Researcher: The target is the radical SAM enzyme of the AmmeMemoRadiSam system, possibly a single domain of it, and the binder is a 64-residue minibinder. Both chains are numbered from 1.
Target sequence: MWFEITNLVVPTYTDDIDMIDEMCKWVAKYLGPDYPIHFSRFHPHYKLKSLPPTPVDFLEKARKVAMDNGLKFVYIGNVPGHEAENTYCPRCGRILIRRTGYVIREINIENSVCKFCGENIPGVWT
Starting binder: QPPEYFEVLLDKNLNPIGLITPARFNFILIRDRGRVRARAFGYKVVRQVFDPKTRILRVYIRPQ

Predicted starting complex, target first:
Amino acid sequence: MWFEITNLVVPTYTDDIDMIDEMCKWVAKYLGPDYPIHFSRFHPHYKLKSLPPTPVDFLEKARKVAMDNGLKFVYIGNVPGHEAENTYCPRCGRILIRRTGYVIREINIENSVCKFCGENIPGVWT
Amino acid sequence: QPPEYFEVLLDKNLNPIGLITPARFNFILIRDRGRVRARAFGYKVVRQVFDPKTRILRVYIRPQ
Repeated sequence: MWFEITNLVVPTYTDDIDMIDEMCKWVAKYLGPDYPIHFSRFHPHYKLKSLPPTPVDFLEKARKVAMDNGLKFVYIGNVPGHEAENTYCPRCGRILIRRTGYVIREINIENSVCKFCGENIPGVWT
Repeated sequence: QPPEYFEVLLDKNLNPIGLITPARFNFILIRDRGRVRARAFGYKVVRQVFDPKTRILRVYIRPQ
């Protein structure tokens, strides 16, 4: 069964790097490293209008923590144009899917493998 | 005292975009074929209810 994981990062409430590290360890242990995980930027809304948007540098830190825990496909959400919108090969590090928002610019996956190094890339890619 | 539920605002693609009731515990949403399920760390999720008109997901929890 294929699924995607999303963690909403809300300043003061869920922006704790130790909480994120614990969550990443749980995901790696119980779900495995192959499912996509997104760290979504909070934008002020409804009852939390006084909070700032999530700092992008914190989202980058969260992404690094996830990758250090062995998660292979880690994205930053709601930051259009960010390099973490792309899919990178977990073995060779080359771009497999280049994205700008919802627009796919480039695909380097052929027959479910990285066309550069042959690493198997699980999931539904389009 | 732990809350009995928390609420998350979702967009039309079921991605979380806001926190309606404050939650100082980490959580994830797992999206699978148009369904979304919550995991709240430190708690057991006992049920969840999604209102498509308001797009609010209410997640009922209990301490583990």
Where on the target does the binder sit?

Modeller: It covers a mostly nonpolar surface with a few charges. The target's edge strand, Glu4 to Leu8, runs along the binder's third strand, with backbone hydrogen bonds between them. Beside it lies a target helix offering Met19, Glu22, Met23 and Trp26. Loops complete the site: Met1 to Phe3 at one end, Val10 to Asp16 at the other, and Phe42 to Leu48 near the binder's second strand. Everything here is computed, not measured: the structures are models, and the outcomes are predictions of binding taken from a model's own scoring of the interface.

Researcher: Start with P16A and L29A. Pro16 is in a binder loop against the target's Thr6 and Leu8; Leu29 is in the third strand. What does trimming both do?

Modeller: Predicted affinity is lower, so the starting design remains the incumbent. Ala16 only grazes Thr6 and Leu8, where proline rests firmly on both. Position 29 keeps its backbone hydrogen bonds with Thr6, which don't depend on the side chain. The likely cost is lost nonpolar surface, though the pair can't be split.

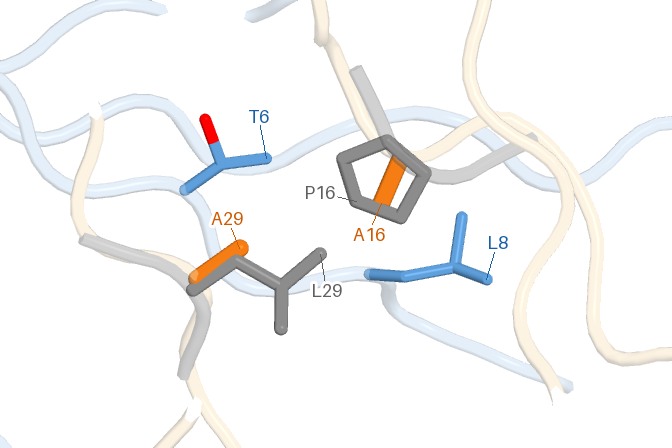
P16A and L29A in close-up beside the target's Thr6 and Leu8, with old side chains in gray, new ones in orange and target residues in blue. The close-ups each come from a single predicted structure, whose polar contacts are dashed; the discussion ignores those that don't recur across predictions.

Researcher: Next, D32Q with R39K. Asp32 ends the third strand near the target's Met1, and Arg39, in the fourth strand, lies on Trp26.

Modeller: This mutant is a better predicted binder and becomes the incumbent. Gln32 still touches Met1, adds Phe3, and its side chain hydrogen-bonds to the backbone of Trp2. Lys39 stays on Trp26. An uncharged amide probably suits this stretch better than a carboxylate, but the lysine may contribute too.

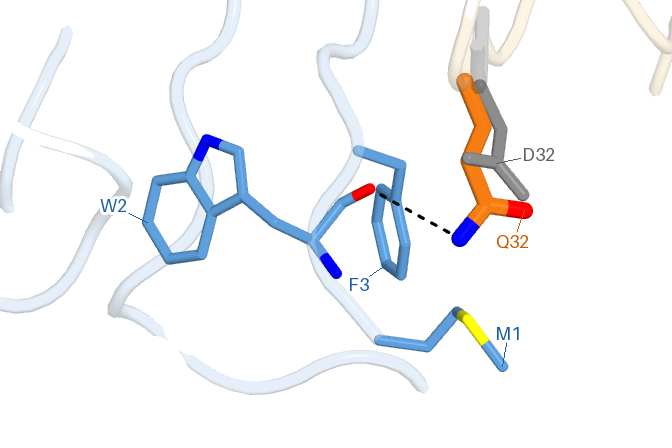
D32Q in close-up, with the target's Met1, Trp2 and Phe3.

Researcher: Now two aromatics in the loops: P16F, and R24F, where Arg24 packs on the target's Tyr13.

Modeller: The modelled interface deteriorates badly, and the incumbent stays. Phe16 keeps Leu8 but loses Thr6, while Phe24 still packs on Tyr13. Elsewhere, Gln32 loses both Met1 and its hydrogen bond to Trp2's backbone. A bulky ring may simply be too large for proline's place, though R24F could share the blame.

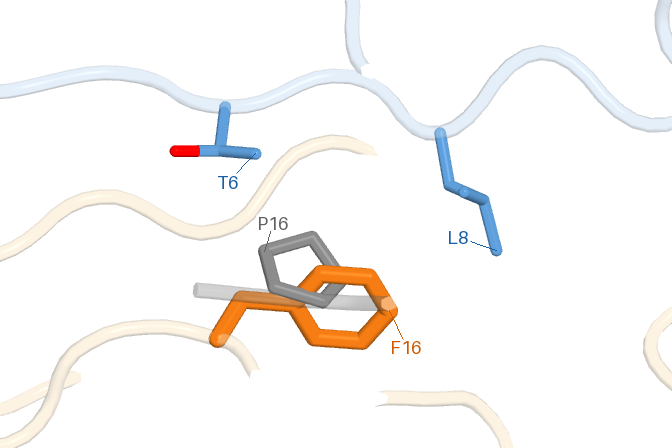
P16F in close-up, with the target's Thr6 and Leu8.

Researcher: What about N13V and F27Y? Asn13 is a loop residue just reaching Tyr102, and Phe27, in the third strand, bonds to the target's Asn7 through its backbone.

Modeller: It is a poorer predicted binder, so neither change is kept. Val13 has no steady contact with the target, and Tyr27 keeps the backbone hydrogen bond to Asn7. Little was lost at either position, so the contacts don't really explain the drop.

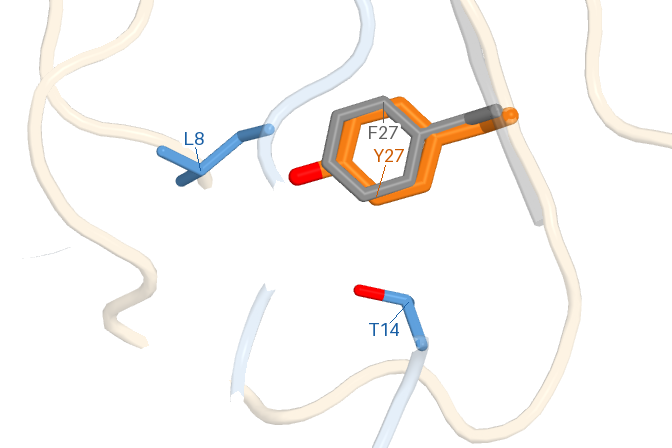
F27Y in close-up, with the target's Leu8 and Thr14.

Researcher: Then I20R and F25V. Ile20, in the second strand, only brushes the target's Lys47; Phe25, in the third, has marginal contact with Thr14 and Met19.

Modeller: Predicted affinity is higher, and this double mutant is the new incumbent. Arg20 now packs on Tyr46, while Val25 still has little contact. Around them, Leu9 gains His45, Leu19 trades Tyr13 for Leu8, and Pro22 gains Leu48; Asn26 gives up a hydrogen bond to Asn7 but keeps the one to Met19's backbone. A long side chain that can lie against an aromatic ring is a plausible reason, but F25V was never tried alone.

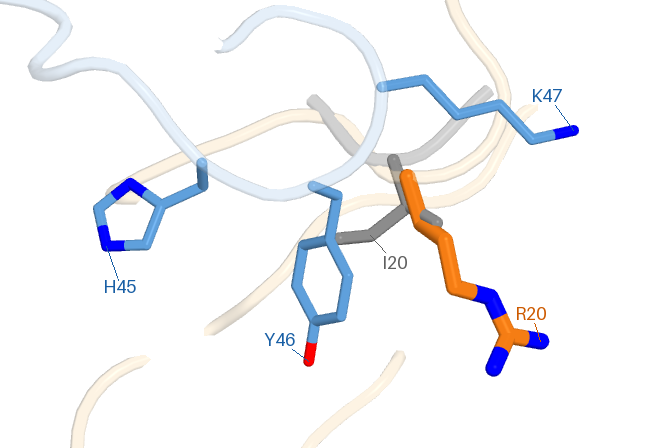
I20R in close-up, with the target's His45, Tyr46 and Lys47.

Researcher: Consider G18V and L29Q. Gly18 is in the second strand, near the target's Leu8, Phe42 and His45, and Leu29 pairs with Thr6.

Modeller: The incumbent holds, because this mutant's predicted affinity is lower. Val18 does gain packing on His45 and Tyr46, and Gln29 keeps the backbone pairing with Thr6. However, Leu9 loses His45 and Leu19 loses Leu8. Putting a polar amide in place of leucine may hurt, but the two changes can't be separated.

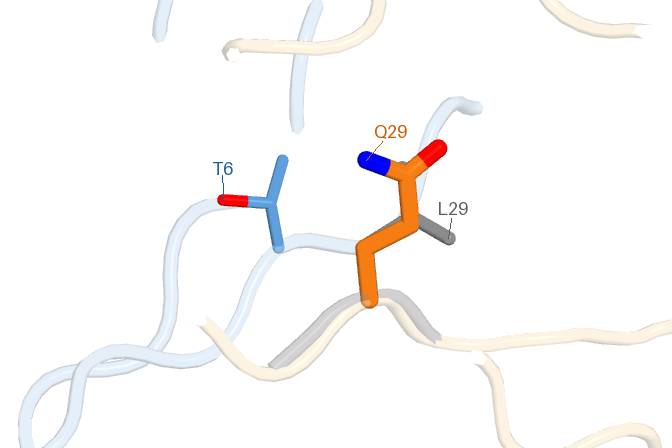
L29Q in close-up, with the target's Thr6.

Researcher: Asn26 and Arg31 are both in the third strand. Asn26 hydrogen-bonds to the backbone of the target's Met19, and Arg31 forms a salt bridge with Glu4. How do N26K and R31F fare together?

Modeller: Far worse: the modelled interface loses much of its quality, and both changes are dropped. Lys26 finds a salt bridge with Glu22 but no longer bonds to Met19's backbone. Phe31 packs on Glu4 and keeps the backbone pairing, yet the salt bridge is gone. Exchanging a charged partner for a nonpolar ring beside a glutamate looks unfavorable, though lysine's share is unknown.

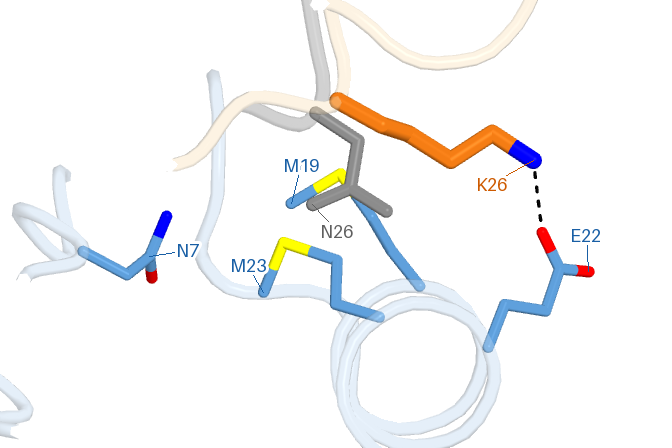
N26K in close-up, with the target's Asn7, Met19, Glu22 and Met23.

Researcher: And a large aromatic at the same position, N26W, alongside I17L? Ile17 is in the second strand with only light contacts, among them Leu8 and Phe42.

Modeller: This one is a poorer predicted binder, and the incumbent is unchanged. Trp26 covers more of the target, reaching Thr14, Asp16 and Met19, but the hydrogen bond to Met19's backbone disappears. Leu17 touches about as lightly as isoleucine did. The inference is that added contact area doesn't replace the lost polar contact.

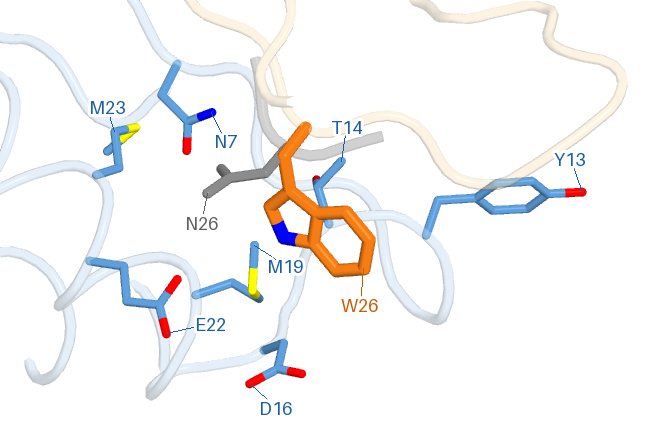
N26W in close-up, with target residues including Thr14, Asp16 and Met19.

Researcher: Try valine at two neighboring positions, P16V and I17V.

Modeller: Predicted affinity falls steeply, so proline and isoleucine stay. Val16 holds Leu8 but not Thr6, and Val17 just touches Tyr46. Nearby, Leu9 loses His45, Leu19 loses Leu8 and Arg20 loses Tyr46. Proline's rigidity may help hold this loop, but I17V came along with it.

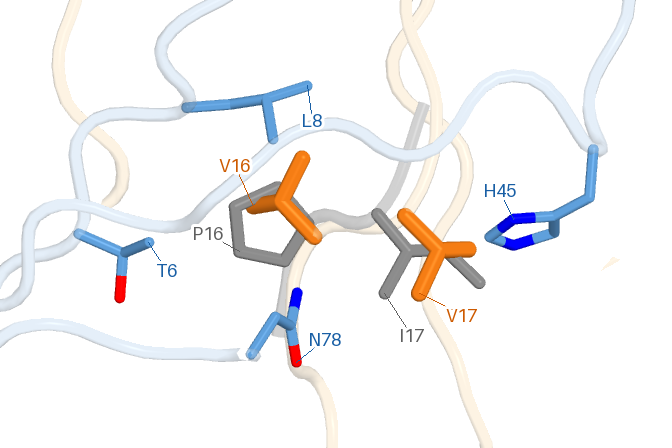
P16V and I17V in close-up, with the target's Thr6, Leu8, His45 and Asn78.

Researcher: What if two positive charges become amides, R24Q and K39Q? Arg24 sits on the target's Tyr13 and Lys39 on Trp26.

Modeller: The modelled interface is worse, and the charges stay. Gln24 even gains a hydrogen bond to Thr12's backbone while keeping Tyr13, and Gln39 still packs on Trp26. The losses are elsewhere, with Arg20 and Ile56 both leaving Tyr46. With Glu4, Asp16 and Glu22 in the site, less positive charge on the binder may be a disadvantage.

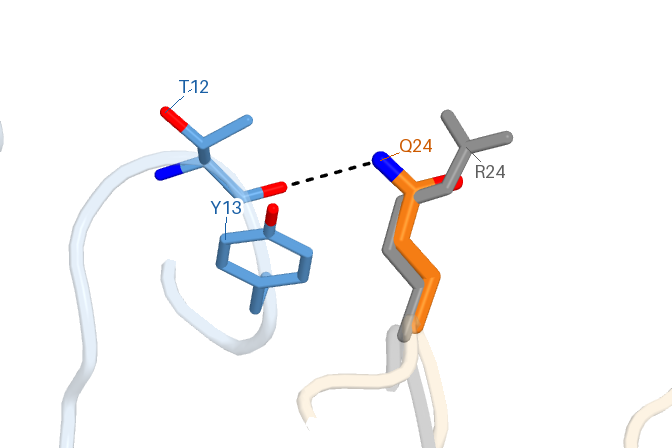
R24Q in close-up, with the target's Thr12 and Tyr13.

Researcher: Now charge in the middle of the third strand: F27K and I28E. Ile28 packs on the target's Ile5 and Met23.

Modeller: Predicted affinity is far lower, and the incumbent remains. The model can't settle on how this mutant would dock, so there are no new contacts to trust. A carboxylate facing Ile5 and Met23 is a likely problem, since both are nonpolar, but F27K may be as harmful.

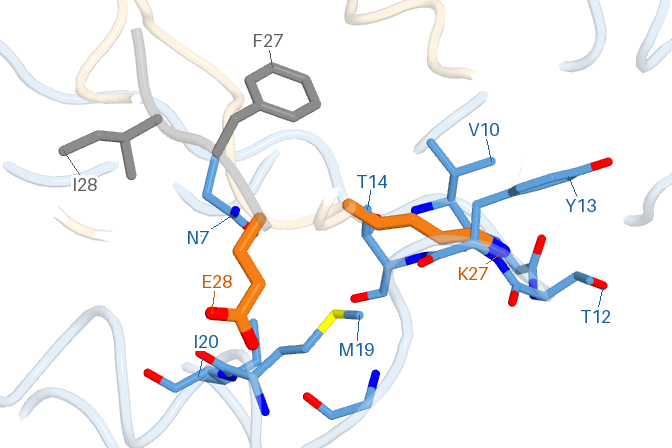
I28E and F27K, laid onto the earlier design's pose, with target residues including Asn7, Thr14 and Met19.

Researcher: Position 28 again, with histidine: I28H, plus G18M in the second strand.

Modeller: It is a much poorer predicted binder, so both changes are rejected. Again the model gives no dependable placement, and contacts can't be compared. Histidine is more polar than isoleucine and probably suits Ile5 and Met23 less well, though G18M isn't cleared.

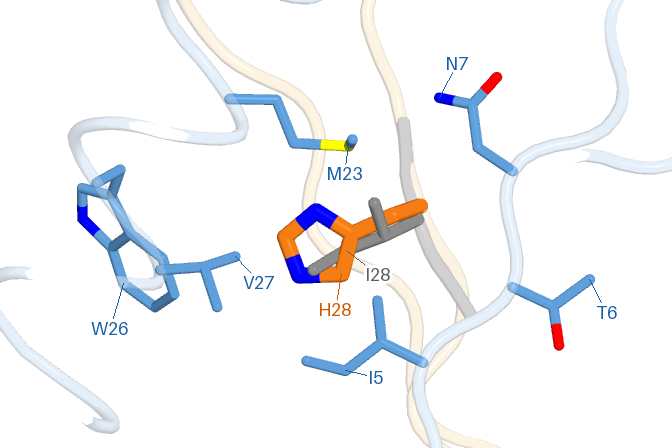
I28H in close-up, with target residues including Ile5, Met23 and Trp26.

Researcher: Then N26E and L29Y, both in the third strand.

Modeller: The incumbent stands; this mutant's modelled interface is far weaker. Glu26 hydrogen-bonds to Asn7 and still packs on Met19, but loses the bond to Met19's backbone. Tyr29 keeps its backbone pairing and adds packing on Thr6. Leu9, Leu19 and Pro22 each lose a contact. A negative charge close to Glu22 and Asp16 is a plausible cause, with L29Y a possible partner in it.

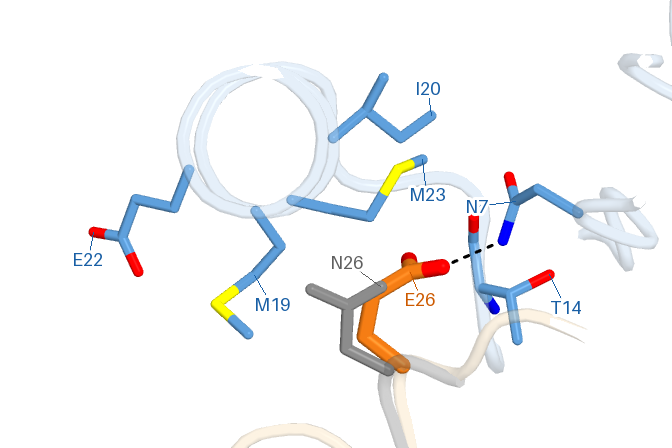
N26E in close-up, with target residues including Asn7, Met19 and Glu22.

Researcher: Next come G18Y and F41I. Gly18 has only slight contacts, whereas Phe41, in a loop, packs on the target's Met23 and Trp26.

Modeller: The modelled interface improves, and this mutant takes over as the incumbent. Tyr18 packs on Phe42 and Leu48, and Ile41 keeps Met23 and Trp26 while adding Glu22. Asn26 also reaches Met23, and Phe27 reaches Thr14. There is a price: Leu9, Leu19 and Arg20 lose their contacts with His45, Leu8 and Tyr46. An aromatic ring filling space beside Phe42 and Leu48 is a reasonable explanation, but F41I may matter as much.

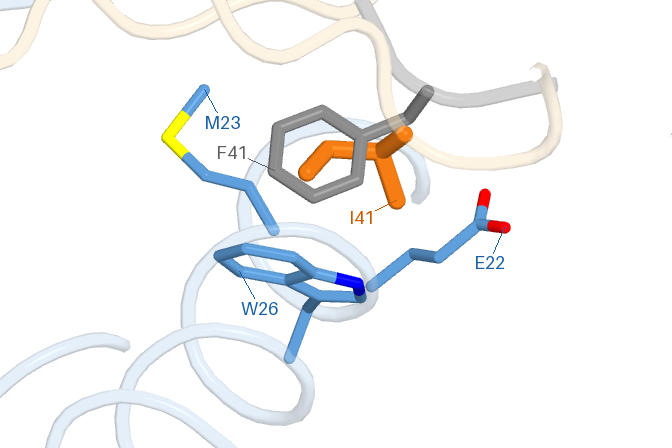
F41I in close-up, with the target's Glu22, Met23 and Trp26.

Researcher: With that as the base, what do I30T and R31I do? Ile30 packs on the target's Phe3, and Arg31 bridges to Glu4.

Modeller: Predicted affinity drops, and neither change is carried forward. Thr30 still packs on Phe3, and Ile31 keeps the backbone pairing with Glu4 but not the salt bridge. Tyr18 gains Tyr46. Losing an opposite charge next to Glu4 fits the result, as does a smaller, more polar residue against Phe3.

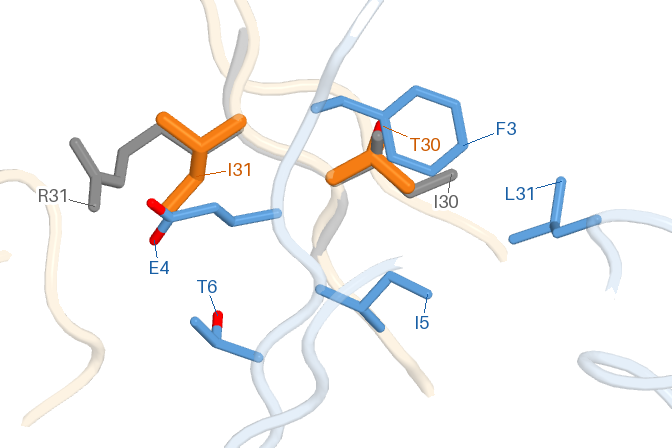
I30T and R31I in close-up, with target residues including Phe3, Glu4 and Thr6.

Researcher: Two conservative changes now, L9V and R33K. Leu9, in the first strand, barely meets Tyr46, and Arg33 is a loop residue packed on the target's Met1.

Modeller: This is a poorer predicted binder than the incumbent, which stays in place. Neither Val9 nor Lys33 keeps a steady contact with the target. Leu19 and Pro22 pick up Tyr13, but Asn26 loses Met23 and Phe27 loses Thr14. Both new side chains are smaller than the old, which may explain the lost contacts.

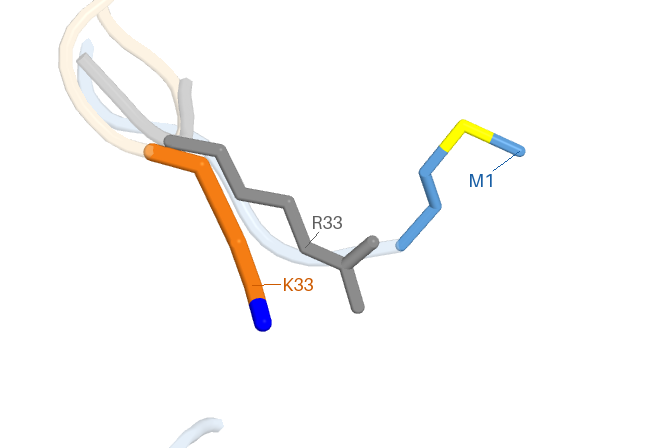
R33K in close-up, with the target's Met1.

Researcher: How about Y18H with R31M, revisiting the tyrosine on Phe42 and Leu48 and the arginine on Glu4?

Modeller: Predicted affinity is essentially unchanged, so the incumbent is kept. His18 holds Phe42 but not Leu48. Met31 keeps the backbone pairing and loses the salt bridge, while Leu19 gains Tyr13. Histidine is still aromatic, which may be enough beside Phe42. The salt bridge to Glu4 also looks less essential than it seemed, unless one change offsets the other.

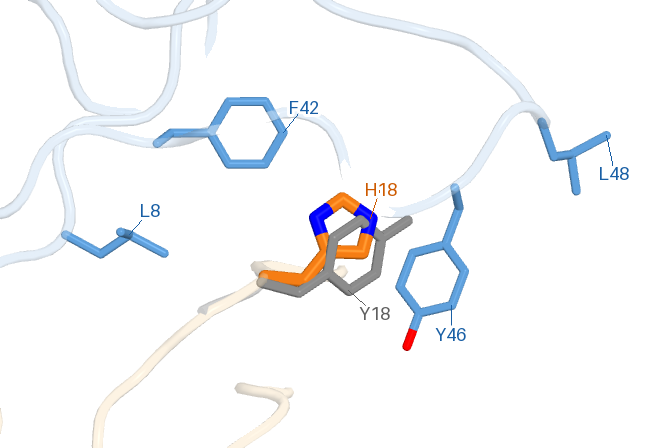
Y18H in close-up, with the target's Leu8, Phe42, Tyr46 and Leu48.

Researcher: And N26I with Q32L, which swaps two polar side chains for nonpolar ones?

Modeller: The modelled interface deteriorates sharply, and the incumbent is retained. Ile26 still packs on Met19 and Met23, and Leu32 on Met1. What goes is polar: both side-chain hydrogen bonds, to the backbones of Met19 and Trp2, plus Leu32's contact with Phe3. Nonpolar side chains can't replace those bonds, the likeliest reason for the fall.

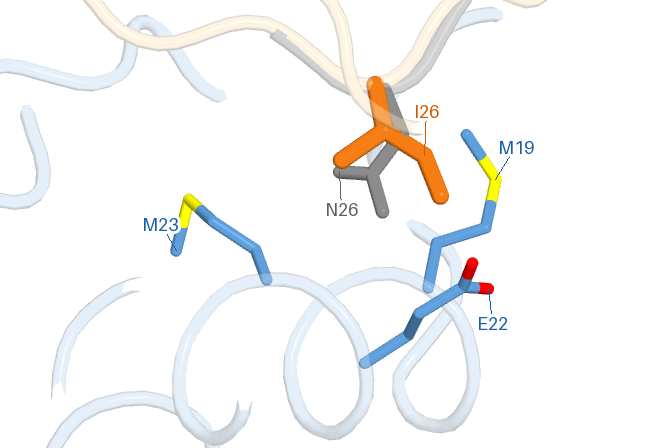
N26I in close-up, with the target's Met19, Glu22 and Met23.

Researcher: Which design is best overall, then?

Modeller: The one carrying G18Y, I20R, F25V, D32Q, R39K and F41I. It is a far better predicted binder than the starting design, with a confidently modelled interface.
Final binder: QPPEYFEVLLDKNLNPIYLRTPARVNFILIRQRGRVRAKAIGYKVVRQVFDPKTRILRVYIRPQ

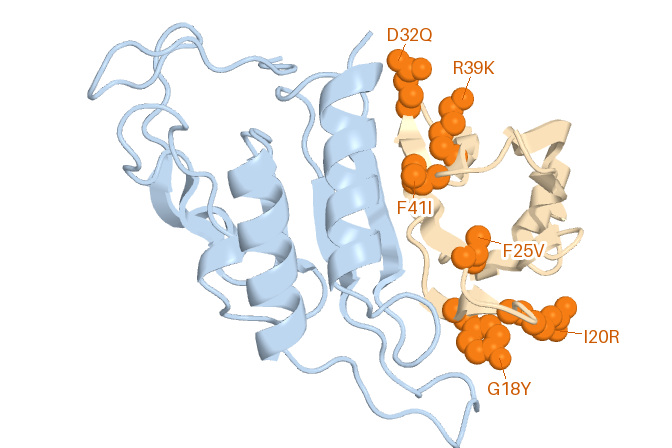
The whole final complex, target in pale blue and binder in pale orange, with the side chains that differ from the start as orange spheres.

Researcher: So what does this target want from a binder?

Modeller: The predictions favor a third strand that pairs with the target's edge strand and alternates its chemistry. Position 28 wants a nonpolar side chain against Ile5, Met23 and Trp26; both polar replacements came with a lost pose, though each had a partner. Asn26 and Gln32 are favored for side-chain hydrogen bonds to the backbones of Met19 and Trp2. Lysine, tryptophan, glutamate and isoleucine at 26 all lose that bond, and all sit in poorer mutants. Leucine at 29 is favored over alanine, glutamine or tyrosine, always with a second change present.

Around the strand, Pro16 is best left alone: alanine, phenylalanine and valine all weaken its contact with Thr6, and all score worse in company. Position 18 favors an aromatic beside Phe42, with tyrosine and histidine about level. Position 41 accepts isoleucine against Met23 and Trp26, and position 39 a lysine on Trp26. Arg31 suits Glu4, but methionine's even result leaves its importance open.

What to avoid is charge facing Ile5 and Met23, bulk in place of Pro16, and trading a hydrogen bond for mere contact area. Since every mutant here carries two changes, these are leanings to test one at a time, and whether any of these designs really binds is still unknown.